Mutations in a minibinder against a bacterial BolA family transcriptional regulator

The target is a bacterial BolA family transcriptional regulator: MSPLEIQERIEASIVGAQAQVRDYTGTGDHFEVSVVATAFEGKTPVERHQMVYEALGADVDGRTIHALSLSTKTPEQAGQSH

Starting binder: SRKRAIIDETKSFLENNAPKYAEDFDNLADMVLEDLGGGLPDDEAEVAELQAQLSEFATWAAAQ

Co-folded model of the target and the binder:
Amino acid sequence: MSPLEIQERIEASIVGAQAQVRDYTGTGDHFEVSVVATAFEGKTPVERHQMVYEALGADVDGRTIHALSLSTKTPEQAGQSH
Amino acid sequence: SRKRAIIDETKSFLENNAPKYAEDFDNLADMVLEDLGGGLPDDEAEVAELQAQLSEFATWAAAQ
């Protein structure tokens, strides 16, 4: 699976989402994923993570996406990072 | 601390019951702690909220 495919699924499924995805091993199954979305406003961190895992669906199966390092932030959280 | 104990216990549960979610759990736990505002380790309201959120995630993850 490619970083672009992961990004497209997240951005299609979660309103106002911008995803940055990196295949940090080059093997196509280890991904670092950062998502900033307006849909995360008013959500708990658990709810935000669940939304991303659900957007990826069956591909989070330990085989297609073997390892996922996920960060979910509201635009405010992402814009105040120093 | 009670917050650290909850995190450690939840991670062990995930490692045994839903290992595909265990590797990312530290990131999630850090975000939950940050969302709580980083109060004292034994703040009862924060401990209760941490337990509630992490238990919800663990239950959800084990059902996948």

All structures here are generated by a model, and all effects on binding are computed from them rather than measured.

1. The first trial puts arginine in place of binder Lys20, lysine in place of Leu28 and proline in place of Asp35. On the target, Lys20 touches Val60 and Asp61, Leu28 covers Pro45, Val46 and His49, and Asp35 meets Pro45. The combination is predicted to be severely damaging, and no reliable pose emerges. A charge against a largely nonpolar patch and a proline in a helix are both plausible causes.

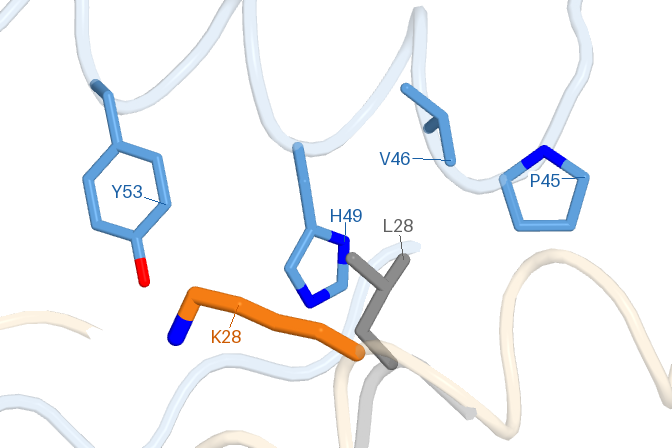
Lysine in place of Leu28, laid onto the earlier pose, with the old side chain gray, the new one orange and target Pro45, Val46, His49 and Tyr53 blue. These views use one predicted model apiece and draw its polar contacts as dashes; the text goes by what most predictions agree on, which may be fewer bonds.

2. The binder takes arginine in place of Asp24, alanine in place of Leu28 and isoleucine in place of Met31. Asp24 hydrogen-bonds to target His49, Tyr53 and the Leu70 backbone, while the other two lie against target Pro45. These mutations are predicted to destabilize the complex greatly. The binder cannot be placed with confidence, so contacts offer no explanation.

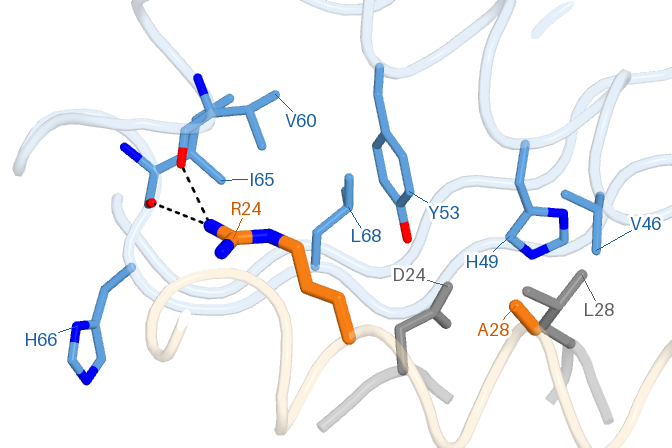
Arginine in place of Asp24 and alanine in place of Leu28, with target Val46, His49, Tyr53 and Leu68.

3. Methionine in place of Asp24 alters that same hydrogen-bonding binder position alone. It is predicted to be tolerated, and the starting design remains the incumbent. Methionine rests against target Tyr53, Val60 and Leu68, so nonpolar contact may make up for the lost hydrogen bonds.

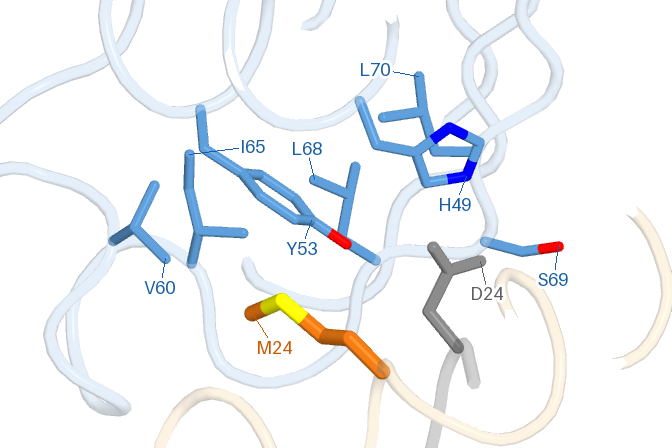
Methionine in place of Asp24, among target His49, Tyr53, Val60 and Leu68.

4. Phenylalanine in place of binder Tyr21 removes the hydroxyl from a ring that leans on target Tyr53. The predicted effect is neutral, and the mutation is not kept. The ring contact survives, suggesting that the hydroxyl adds little, although binder Asp24 loses its hydrogen bond to target His49.

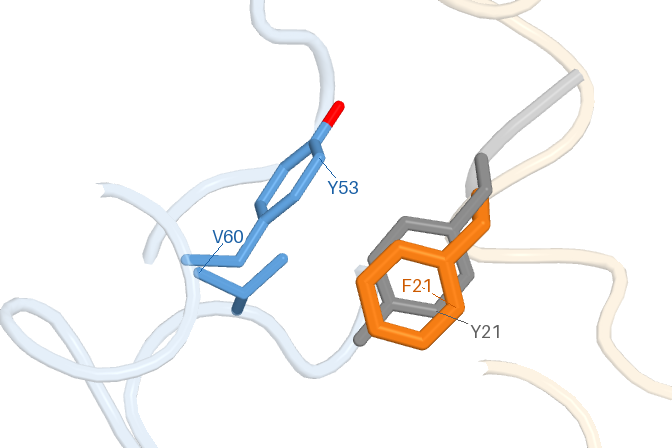
Phenylalanine in place of Tyr21, beside target Tyr53 and Val60.

5. Threonine goes in place of binder Glu23, which has no consistent contact with the target. This is predicted to be tolerated without benefit, so the incumbent stands. Threonine only grazes target His66, Ala67 and Leu68, probably too lightly to matter.

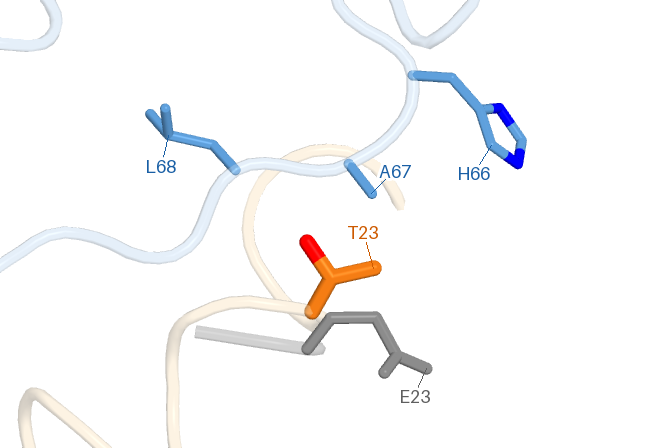
Threonine in place of Glu23, near target His66, Ala67 and Leu68.

6. The binder's third helix receives threonine in place of Gln53, aspartate in place of Glu56 and phenylalanine in place of Trp60. Gln53 touches target Thr44, Glu56 is peripheral, and Trp60 lies on target Gln50 and Tyr53 while hydrogen-bonding to Glu54. The set is predicted to be damaging. Thr53 now meets target Val46, and Phe60 keeps the tryptophan's neighbors but cannot donate its hydrogen bond, which may account for part of the loss.

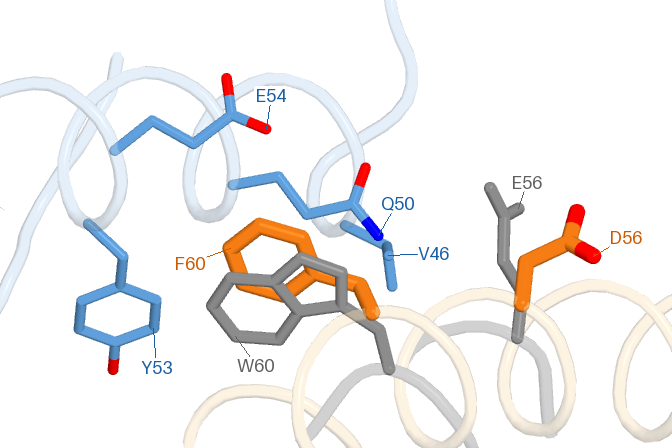
Phenylalanine in place of Trp60 and aspartate in place of Glu56, with target Val46, Gln50, Tyr53 and Glu54.

7. This trial combines isoleucine in place of binder Met31, glutamine in place of Phe57 and alanine in place of Trp60. Met31 touches target Pro45, Ser71 and Thr72, and the aromatic pair covers target Val46, Gln50 and Tyr53. The result is predicted to destabilize the complex severely. No dependable pose is found, though stripping both rings plausibly removes much of the third helix's contact surface.

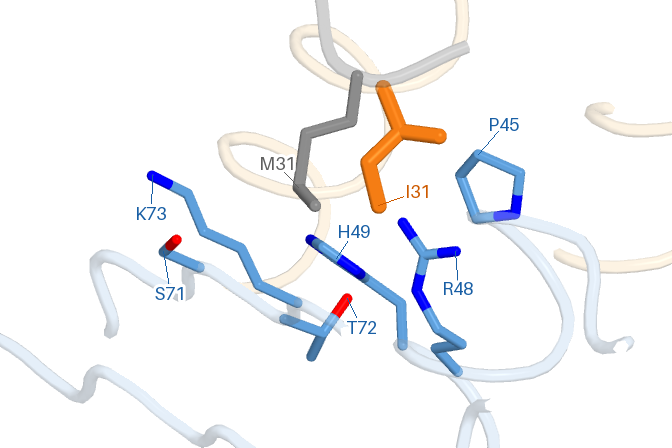
Isoleucine in place of Met31, laid onto the earlier pose near target Pro45, Ser71 and Thr72.

8. The binder's second helix takes valine in place of Lys20, methionine in place of Leu28 and glutamate in place of Met31. Lys20 bonds to the target's Val60 backbone, while Leu28 and Met31 both touch target Pro45. Together they are predicted to stabilize the complex, and the variant becomes the incumbent. Val20 meets target Val60 and Gly62, and Met28 keeps the leucine's contacts. Glu31 forms a salt bridge with target Arg48 and hydrogen bonds to His49 and Thr72. That polar network is a likely contributor, though no trial isolates it.

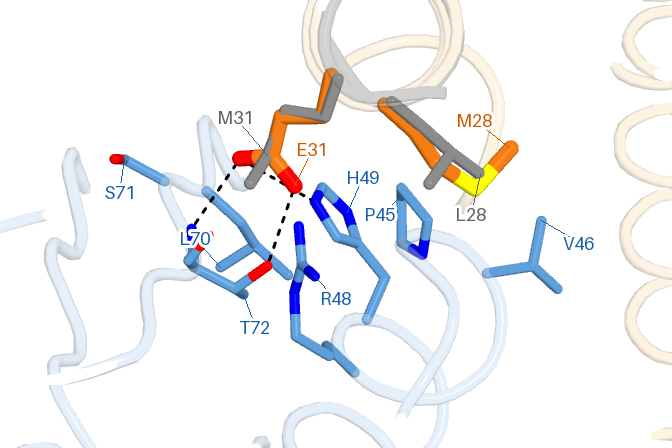
Glutamate in place of Met31 and methionine in place of Leu28, with target Pro45, Arg48, His49 and Thr72.

9. Asparagine goes in place of binder Asp24, which still bonds to target His49, Tyr53 and the Leu70 backbone. The mutation is predicted to be advantageous and is carried forward. Asn24 preserves those bonds, although a backbone bond to target Leu68 disappears. A neutral amide may cost less to bury than a carboxylate, and it can donate hydrogen bonds as well as accept them.

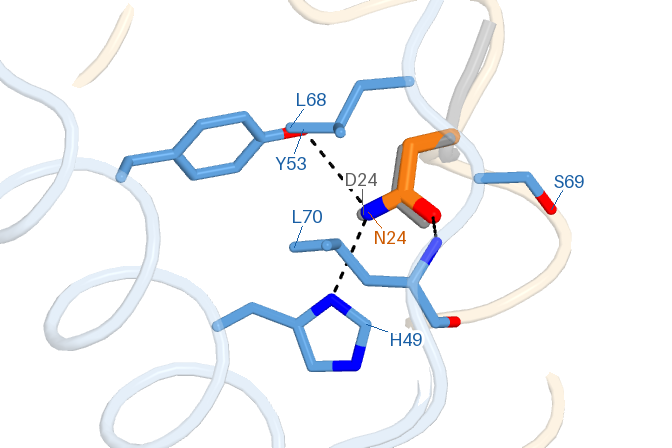
Asparagine in place of Asp24, with target His49, Tyr53 and Leu70.

10. Phenylalanine in place of binder Met28 brings a ring to the position facing target Val46 and His49. It is predicted to be highly damaging. The ring touches both residues and target Pro45 too, so lost contact at this position is not the explanation. The site may accommodate leucine or methionine more easily than a broad, rigid ring.

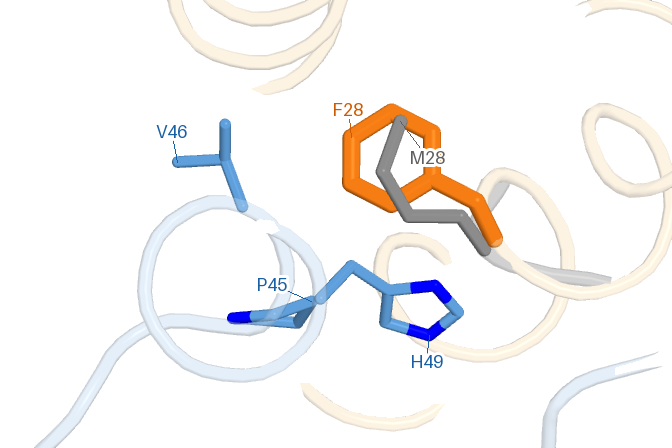
Phenylalanine in place of Met28, against target Pro45, Val46 and His49.

11. Next come tyrosine in place of binder Glu23, glycine in place of Glu56 and leucine in place of Phe57. Both glutamates only skim the target, whereas Phe57 spans its Val46, Gln50 and Tyr53. The trio is predicted to destabilize the complex. Binder Tyr23 gains a hydrogen bond to target Tyr24, but Leu57 reaches only Val46. Reduced packing and glycine's poor helix propensity may outweigh the gain.

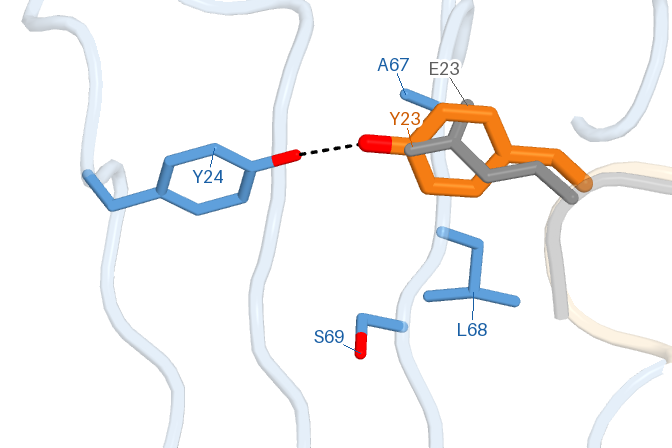
Tyrosine in place of Glu23, with target Tyr24, Ala67 and Leu68.

12. The binder receives glutamine in place of Glu23, glutamate in place of Asp35 and glutamine in place of Glu56. The old glutamates are peripheral, while Asp35 by now pairs with target Arg48 and bonds to Gln77. The combination is predicted to be advantageous and becomes the incumbent. Gln23 touches target Ala67 and bonds to the Leu68 backbone, Glu35 retains the aspartate's partners, and Gln56 stays marginal. The new backbone bond or the longer acid may help, but their shares cannot be separated.

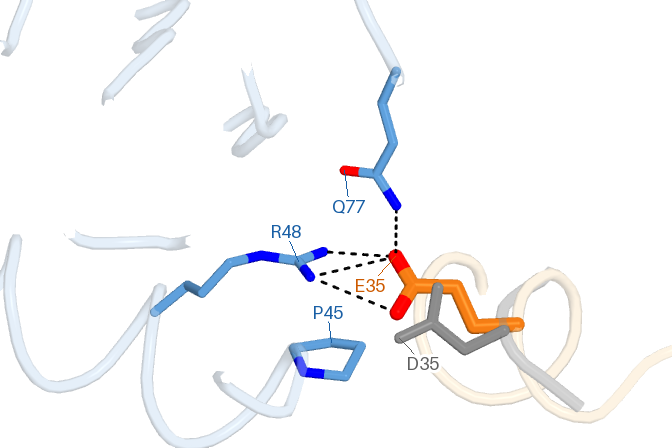
Glutamate in place of Asp35, with target Pro45, Arg48 and Gln77.

13. Arginine goes in place of binder Glu35, leucine in place of Gln53 and methionine in place of Leu54. On the target, these positions respectively pair with Arg48, touch Thr44 and brush Val46. The variant is predicted to destabilize the complex greatly. Leu53 and Met54 keep the old contacts, but Arg35 sets a positive charge beside target Arg48, probably turning attraction into repulsion.

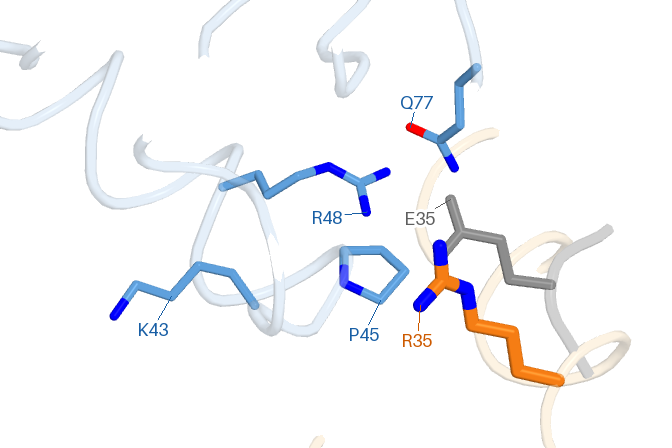
Arginine in place of Glu35, with target Lys43, Pro45, Arg48 and Gln77.

14. This trial puts arginine in place of both binder Met28 and Glu31, with phenylalanine in place of Leu54. Met28 lies on target Val46 and His49, Glu31 pairs with target Arg48, and Leu54 hardly reaches the interface. The mutations are predicted to be severely damaging, leaving no trustworthy pose. Added positive charge near Arg48 is a reasonable suspect.

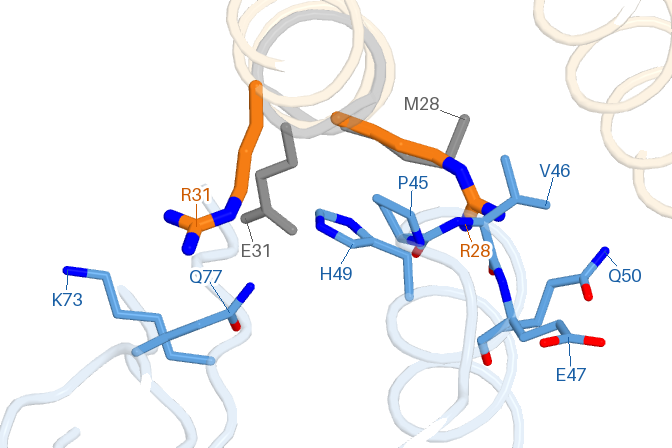
Arginine in place of both Glu31 and Met28, laid onto the earlier pose by target Pro45, Val46 and His49.

15. The binder takes histidine in place of Asn24, aspartate in place of Glu31 and lysine in place of Glu35. Asn24 bonds to target His49, Tyr53 and Leu70, and both glutamates pair with target Arg48. A large destabilization is predicted. His24 makes none of the asparagine's hydrogen bonds, Asp31 keeps His49 but seems too short for Arg48 and Thr72, and Lys35 brings like charge near Arg48. Any of these could contribute.

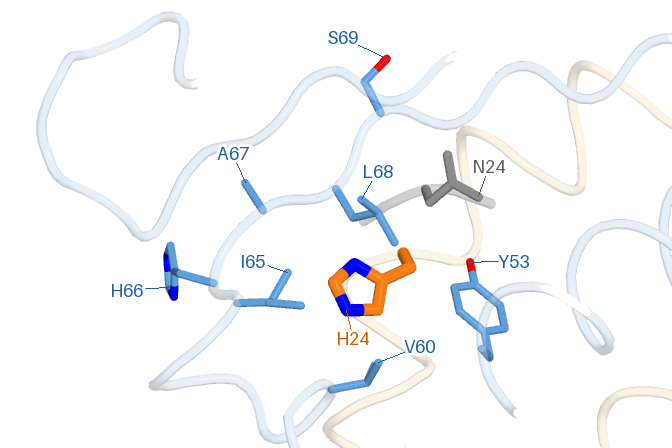
Histidine in place of Asn24, with target Tyr53, Ala67 and Leu68.

16. Arginine in place of binder Glu35, the partner of target Arg48 and Gln77, now comes alone. It is predicted to be strongly damaging. Arg35 finds the target's Lys43 backbone but forfeits the salt bridge and the Gln77 bond, and binder Asn27 and Glu31 lose bonds to target Ser69 and His49, respectively. This mutation suffices for a large loss, most likely through its charge beside Arg48.

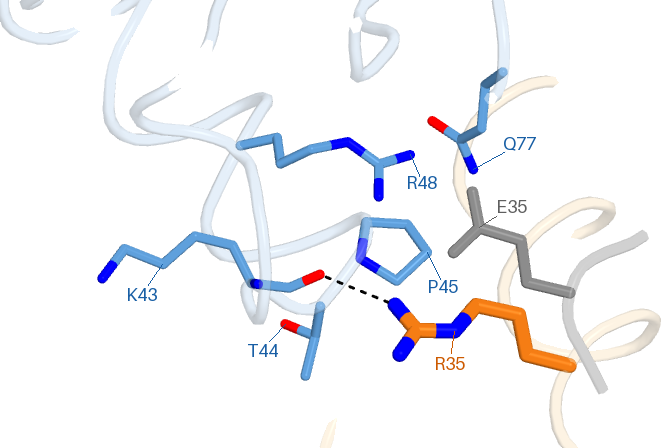
Arginine in place of Glu35, near target Lys43, Thr44, Arg48 and Gln77.

17. Histidine goes in place of binder Asn27, alanine in place of Gln53 and arginine in place of Leu54. On the target, Asn27 bonds to Ser69, Gln53 rests on Thr44 and Leu54 grazes Val46. The set is predicted to destabilize the complex sharply. His27 touches Ser69 without a hydrogen bond, and the other two positions have no lasting contact. Binder Gln23 and Asn24 also lose hydrogen bonds, suggesting a disturbance along the second helix.

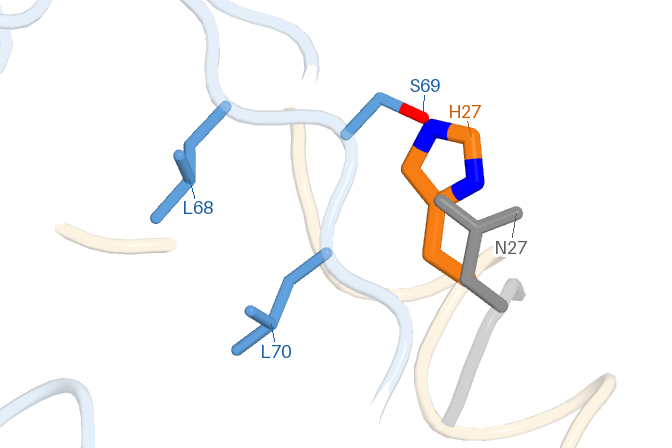
Histidine in place of Asn27, beside target Leu68, Ser69 and Leu70.

18. The mutations are methionine in place of binder Tyr21, asparagine in place of Glu31 and serine in place of Trp60. Both rings contact target Tyr53, and Glu31 engages target Arg48, His49 and Thr72. They are predicted to be very damaging. Met21 still reaches Tyr53, but Asn31 retains only target Pro45, and Ser60 scarcely meets target Gln50. Polar and aromatic losses probably add up.

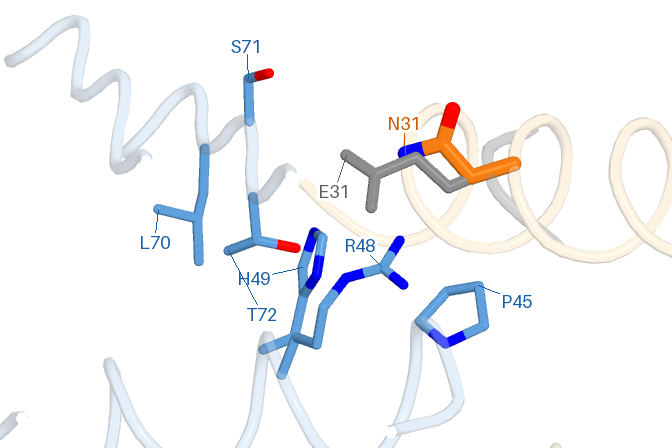
Asparagine in place of Glu31, with target Pro45, Arg48, His49 and Thr72.

19. Arginine in place of binder Glu35 is joined by glutamate in place of Gln56 and methionine in place of Phe57. Glu35 pairs with target Arg48, Gln56 is peripheral, and Phe57 covers target Val46, Gln50 and Tyr53. The variant is predicted to destabilize the complex greatly. Met57 loses Gln50, and Arg35 again sits close to Arg48. Since that arginine is so costly alone, little can be inferred about its companions.

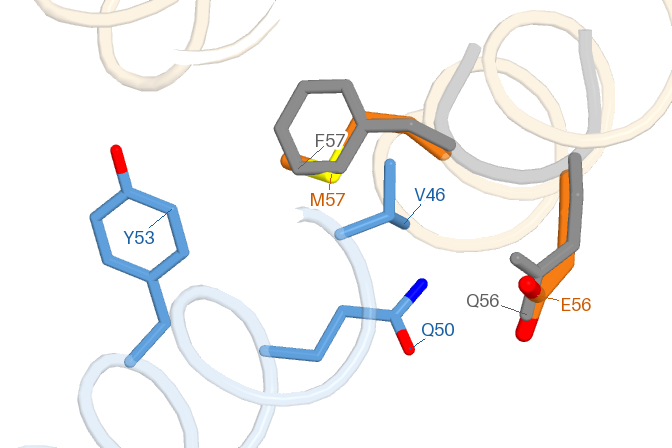
Methionine in place of Phe57 and glutamate in place of Gln56, with target Val46, Gln50 and Tyr53.

The best design is the incumbent from trial 12, which accumulates the mutations of trials 8, 9 and 12: Val20, Gln23, Asn24, Met28, Glu31, Glu35 and Gln56. Its interface is modelled with confidence, and the complex is predicted to be far more stable than the starting one.

Final binder: SRKRAIIDETKSFLENNAPVYAQNFDNMADEVLEELGGGLPDDEAEVAELQAQLSQFATWAAAQ

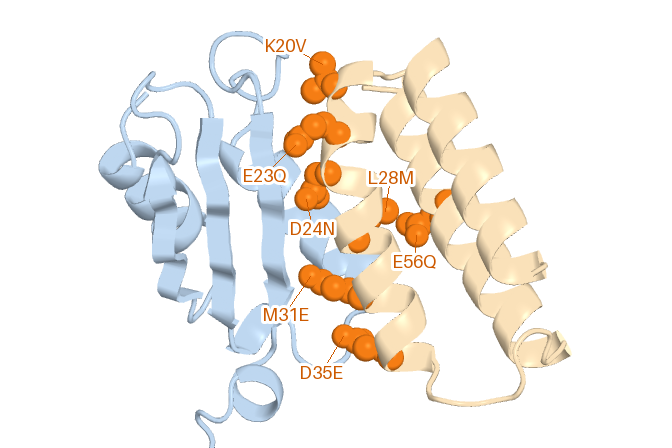
The final complex, with the target pale blue, the binder pale orange and side chains that differ from the start as orange spheres.

The predictions favor a second helix that presents acidic side chains to target Arg48, with glutamate at binder position 31 also reaching target His49 and Thr72, and an acid at 35 reaching Gln77. Along the target strand from Ala67 to Leu70, they favor neutral amides at binder positions 23, 24 and 27, although only Asn24 is supported by a single mutation. Between these polar groups, position 28 suits leucine or methionine against target Val46 and His49, while binder Val32, never varied, rests on target Pro45.

Around target Tyr53, the predictions favor aromatic binder residues: tyrosine or phenylalanine at 21 and, on the evidence of combined mutations, phenylalanine at 57 and tryptophan at 60, which also bonds to target Glu54. They argue most directly against arginine at 35 and phenylalanine at 28. With less certainty, they also disfavor positive charge at 28 or 31, a shorter side chain at 31, and smaller replacements for the rings at 57 and 60.